# Fitting a minibinder to a DUF2753 protein

A tryptophan sits on one helix of this binding site, with a lysine about a turn away, offering a broad aromatic face beside a positive charge. The target is a DUF2753 family protein from Bowmanella denitrificans, and the design is a 69-residue minibinder. All structures and outcomes here come from computation, not experiment.

Target sequence: MERWQSHIMAGNDCLADRQLWAAIAHYQRAIAEAEQLLDEECDAKAAVTALVVSYHNLADLYSREAEPKLAEGQLRKVHEFVLSAMRHNGNNQAMAQALNWAFTKTYQALVEHYRQYGDGQDCLVPFPTSSQSLH

Starting binder: VEILFRMPADDDPDFREFARALGIAILRSRDGSDDDDVVRRYSFYLRPVRDDGRLVNRLTVLPRGERPQ

Predicted complex (target, then binder):
């Protein structure tokens, strides 16, 4: 957990100082550290939260730098990671609870991203909201 | 400890629970303390803040009795 914290805080500090390459590198290392924490499975809520925050901090960097496709890439990566982890999670209820939260959070982030940065949209196209609505 | 979660602000109580779990894990890894010692000594806050015109969330961990605002 200390390595994850060090990288996420350094990424945030570098972004505030507009050191974009360093911020990206730190967020990428935070992602790797969070994935290792998930493999250890010793604290499911903490590890899953660290993973989602790491990916979303990187996606926010890309959005701020007018790179919506790179931001989308990160948001999709973490969502797909969560889906894969849900399929491979056997009997760990704490992990299942954390992954359910992460599924909702990462899905909502993708929906909001497409609403904000949808390209070439036809304003007359009625949309995936009706077929993808959750009820 | 202060960590920016560059995620949209919301009133998700599950997000508060998960952010708290992360804060506890950070302090446990530093001190070797158990969860009960951390909870007794610290307060945890997940609050929206403006960062360069965007709303993000900040996890703040302070000694019990202290407030971020």

That tryptophan is the target's W101, and the lysine is K105. The binder meets the site mainly with its first strand, the following loop and its first helix. Every edit is to the binder, and each mutant is compared with the baseline, the best design so far.

## 1. What do A19L and I26K do?

Prediction: Binding is expected to be much weaker, and the mutant has no reliable bound structure. In the first helix, A19 only grazes target T49, while I26 rests against target M1 and Q5. Leucine may crowd the interface, or lysine may put a charge where nonpolar packing is needed.

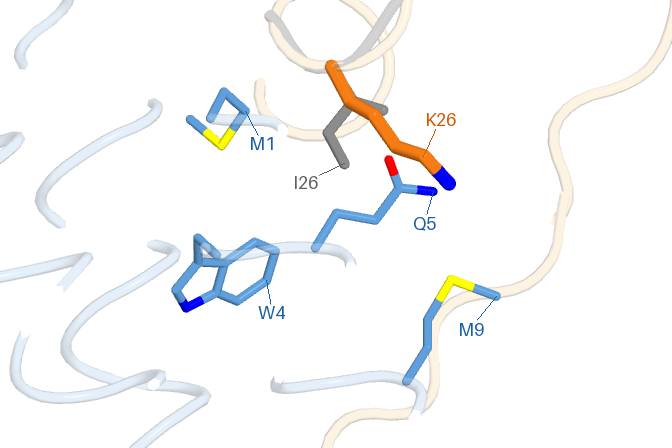
I26K overlaid on the baseline near target M1, W4 and Q5, with the old side chain gray, the new one orange and target residues blue. Only one of the repeated predictions is pictured each time, with dashes for its possible hydrogen bonds; the text follows the consensus of the predictions, so the two can differ.

## 2. How do F5Y and I26P fare?

Prediction: This pair is expected to reduce affinity sharply, leaving the binder's placement uncertain. F5, on the first strand, lies against target V53, and tyrosine adds a hydroxyl to that nonpolar contact. Proline lacks the backbone NH that a helix relies on, so it could distort the segment facing target M1.

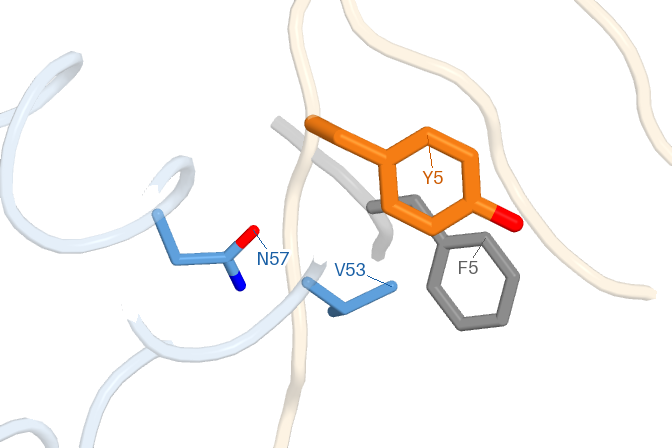
F5Y overlaid on the baseline beside target V53 and N57.

## 3. What happens with L4H and M7Y?

Prediction: The mutant is expected to be a weaker binder. Flexible M7 reaches from its loop to target V52, V53, H56 and K105, but the stiffer tyrosine keeps only H56. Position 4 retains its backbone hydrogen bond to target N57 and loses the one to N12. Binder I3 and D12 also lose contacts, suggesting a poorer fit overall.

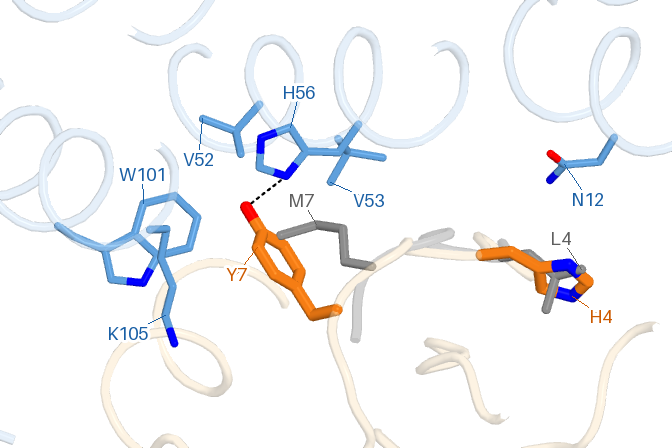
M7Y and L4H among target N12, V52, V53, H56 and K105.

## 4. What about L4F and F18Y?

Prediction: Affinity is expected to stay about the same, so the baseline stands. Tyrosine preserves F18's packing against target K45, T49, A98 and W101 and adds a hydrogen bond to the backbone of Q97. F4 leans on target N12 instead of hydrogen bonding to it, and binder I3 and L22 lose some packing. Gains and losses may cancel.

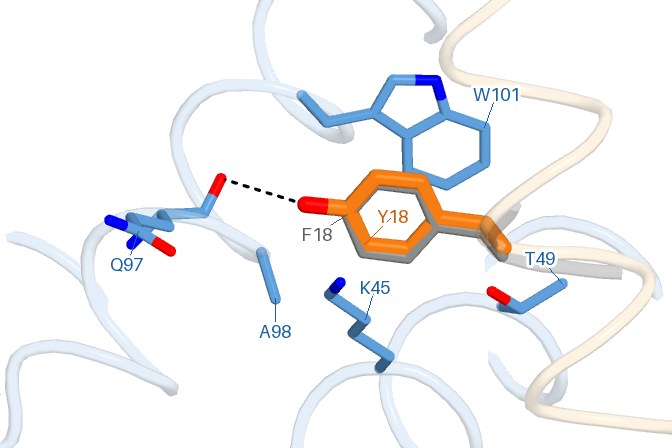
F18Y with target K45, T49, Q97, A98 and W101.

## 5. What comes of A25F and I26E?

Prediction: Both edits together are expected to hurt badly, and no dependable binding arrangement emerges. A25 and I26 both touch target M1. A large ring may not fit where alanine sat, and glutamate puts a negative charge against methionine, near the target's acidic E2.

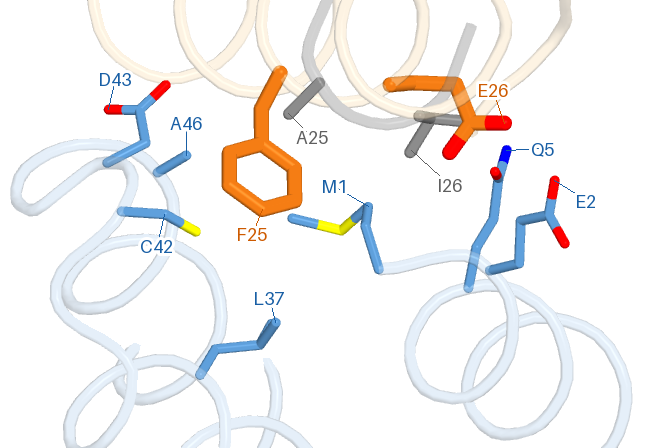
A25F and I26E near target M1, E2, Q5 and D43.

## 6. What is the effect of A21G and L22F?

Prediction: Expected affinity falls steeply, and the binder cannot be placed with confidence. In the baseline, L22 nestles among target M1, W4, A46, T49 and A50, a space that may be too tight for phenylalanine. Glycine removes the methyl group that A21 sets against target K45 and tends to loosen helices.

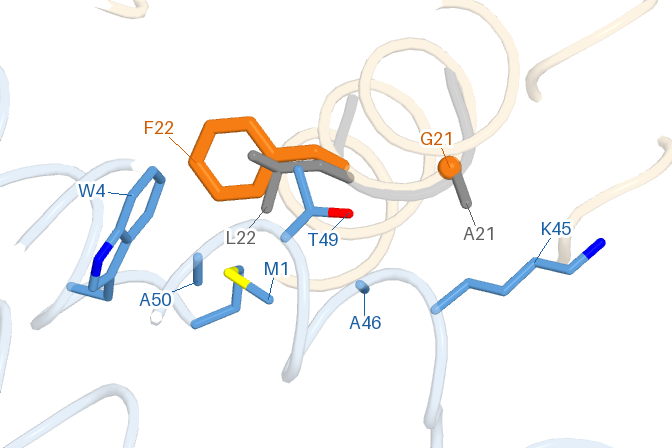
L22F and A21G overlaid on the baseline near target W4, K45, T49 and A50.

## 7. How does the binder respond to L4K and R54M?

Prediction: The pair is expected to reduce affinity. K4 keeps the backbone hydrogen bonds to target N12 and N57. On the third strand, methionine still lies against target R64 but cannot form R54's salt bridge to target D60. That loss is the likelier cause, even though the edit also removes a positive charge close to R64.

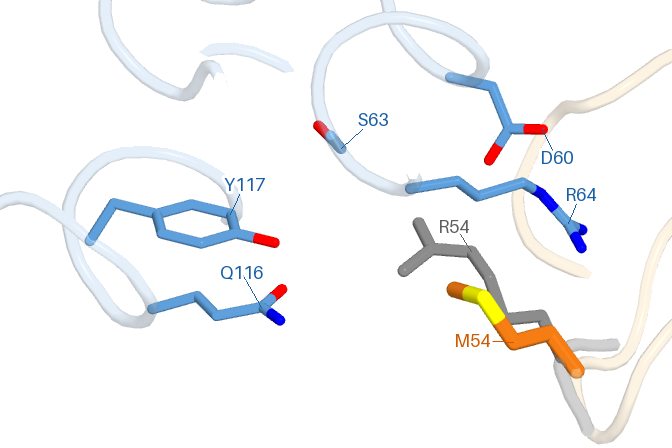
R54M beside target D60 and R64.

## 8. What do F5L and R30H change?

Prediction: This mutant is expected to be a stronger binder, and it becomes the baseline. Leucine takes over the packing on target V53, while histidine, like arginine, touches target E2 and hydrogen bonds to Q5. At target K105, a backbone hydrogen bond from binder P8 appears as D10's salt bridge disappears, and binder L22 loses touch with target A46. The smaller side chains may seat more easily, but the contacts do not show which edit helps.

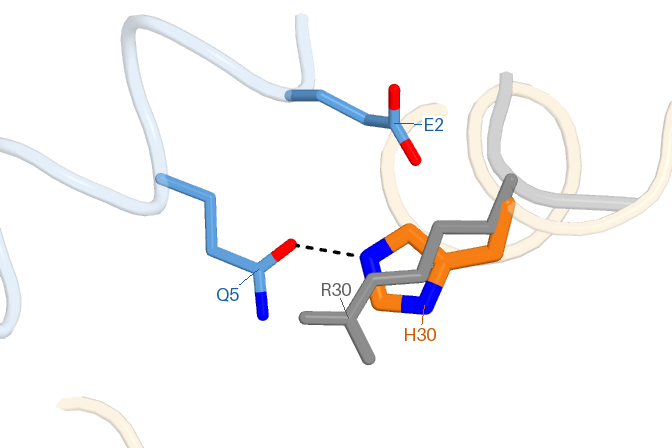
R30H beside target E2 and Q5.

## 9. Where do F18A and H30L lead?

Prediction: Computed binding is far weaker. Alanine still touches target T49 and W101 but gives up K45, A98 and the backbone hydrogen bond to T49. Leucine stays against target E2 but has no polar group for Q5. Binder P8 and D12 lose hydrogen bonds too. Removing the ring probably leaves a gap, although both edits may contribute.

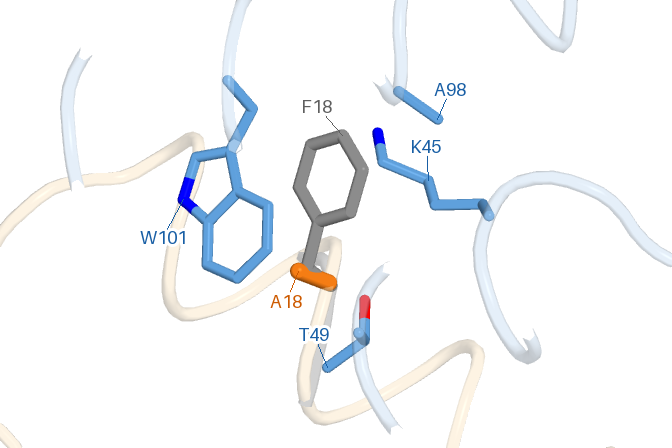
F18A among target K45, T49, A98 and W101.

## 10. What follows from I3Q and H30Y?

Prediction: A large drop in affinity is expected, with no trustworthy model of the complex. I3, on the first strand, covers target I8 and M9, a greasy surface that seems ill suited to glutamine. Tyrosine may also be too bulky to take histidine's place beside target Q5.

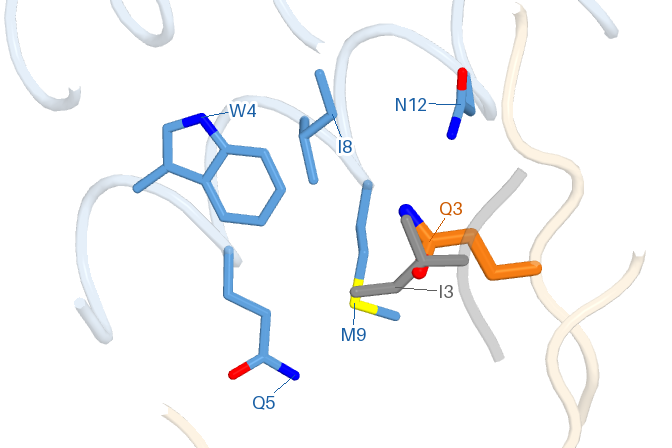
I3Q overlaid on the baseline near target I8 and M9.

## 11. How do I3L and H30S compare with the baseline?

Prediction: These edits are expected to hurt. Leucine keeps target I8 and M9 and even reaches W4, but the short serine only brushes target E2 and misses Q5. Binder P8 and D12 lose hydrogen bonds, while D10 regains its salt bridge. The local changes point more toward serine than leucine.

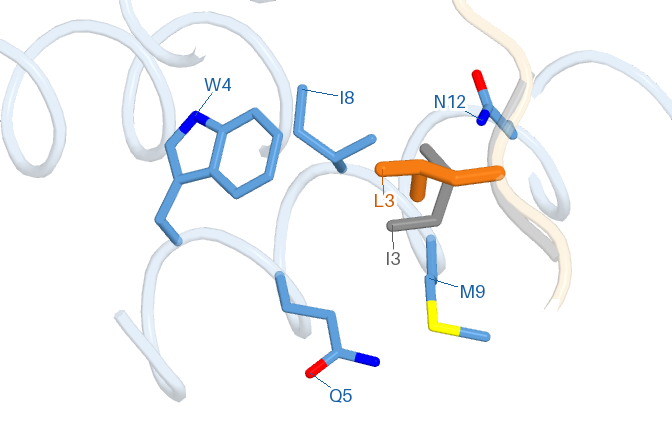
I3L among target W4, I8 and M9.

## 12. What do D12W and E17Q mean for binding?

Prediction: The mutant is expected to be a much weaker binder, with no convincing docked structure. D12, in the loop, hydrogen bonds to target W101 and pairs with K105, while E17, on the helix, pairs with target K45. Neutralizing both removes the partners of those lysines, a plausible cause alongside tryptophan's bulk.

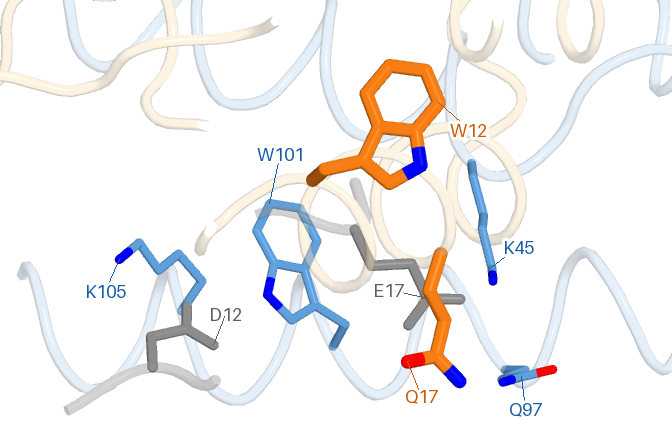
E17Q and D12W overlaid on the baseline near target K45, W101 and K105.

## 13. What happens with R47E and L55E?

Prediction: The pair is expected to enhance affinity, and both edits join the baseline. These positions, on the second and third strands, make no lasting contact with the target before or after. Elsewhere, binder A9 gains a backbone hydrogen bond to target K105. Extra negative charge might suit the site's lysines and arginine, but the contacts offer no direct explanation.

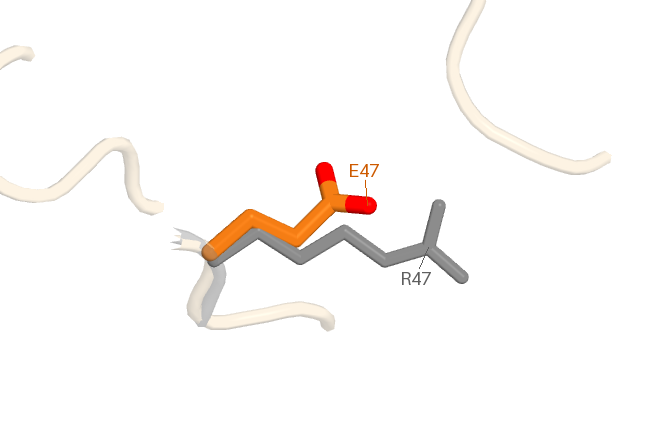
R47E, with no target residue close enough to draw.

## 14. How do I3Y and L5H fare?

Prediction: Modelled binding is much weaker, and the binder's position becomes uncertain. I3 covers target I8 and M9, and L5 covers target V53. Both replacements are rings with polar groups, which probably match these hydrophobic patches poorly.

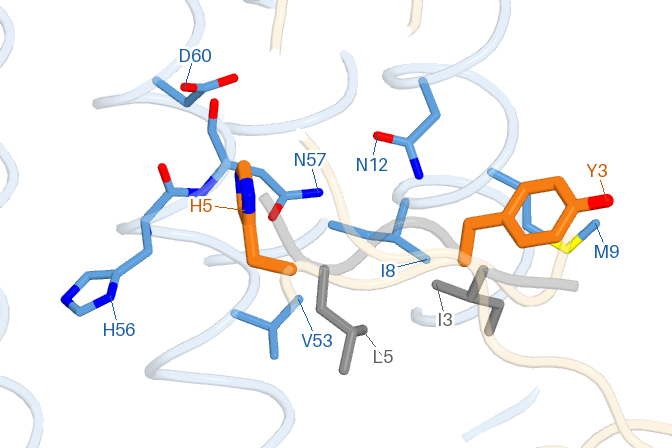
I3Y and L5H overlaid on the baseline near target I8, M9 and V53.

## 15. What is the effect of I26V and H30R?

Prediction: Affinity is expected to fall. Valine still meets target M1 and Q5, with less bulk. Arginine, the original residue at position 30, now makes only glancing contact with target E2 and Q5, without histidine's hydrogen bond. Binder I3 also loses target I8. Either edit could loosen this end of the interface.

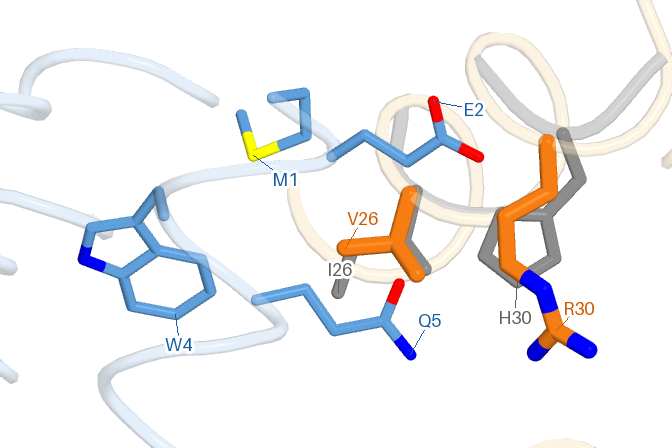
I26V and H30R near target M1, E2 and Q5.

## 16. What about I26V and V39A?

Prediction: Predicted binding is weaker than the baseline's. Position 39, on the second helix, has no steady target contact as either residue. V26 keeps target M1 and Q5, and binder S29 gains E2, but binder I3 again loses target I8. Both valine mutants share that loss, suggesting that isoleucine's extra carbon matters, though I26V is never tested alone.

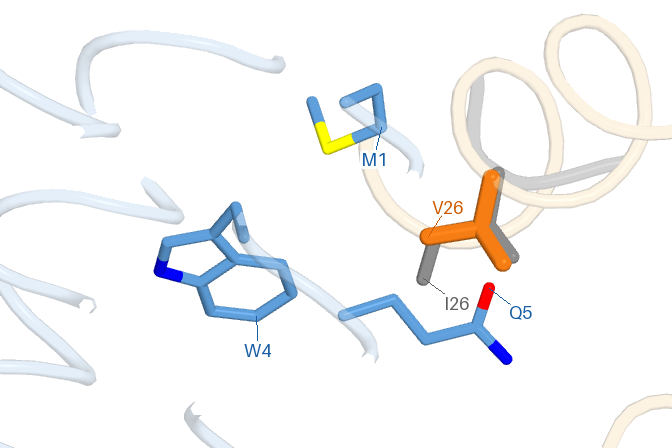
I26V beside target M1, W4 and Q5.

## What this target wants

The best design is mutant 13, carrying F5L, R30H, R47E and L55E. Its interface is modelled with confidence, and its predicted binding is much stronger than the starting binder's.

Final binder: VEILLRMPADDDPDFREFARALGIAILRSHDGSDDDDVVRRYSFYLEPVRDDGREVNRLTVLPRGERPQ

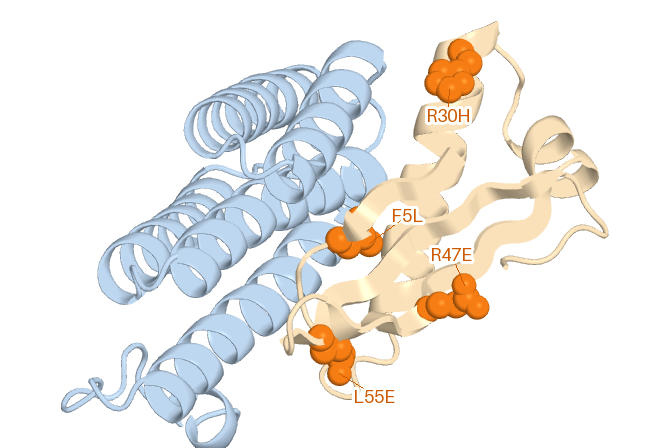
The final complex, with the target pale blue, the binder pale orange and the changed side chains as orange spheres.

Because edits come in pairs, preferences at single positions are inferences. The predictions favor nonpolar side chains at binder positions 3, 5 and 7, covering target I8, M9, V52 and V53. On the first helix, they favor an aromatic ring at 18 against target W101, alanines at 21 and 25, leucine at 22, and isoleucine at 26 against target M1.

Around this core, they favor histidine at binder position 30 for target Q5, acids at 12 and 17 for target K105 and K45, and arginine at 54 for target D60. The glutamates at 47 and 55 appear to help indirectly. Binder R6, never edited, bonds with target N12, Y27, N57 and D60, while binder D51 and D52 pair with target R64.

The predictions argue against polar groups on the hydrophobic patches, extra bulk at binder positions 22 and 25, charge or proline at 26, and stripping away the ring at 18 or the charges at 12, 17 and 54.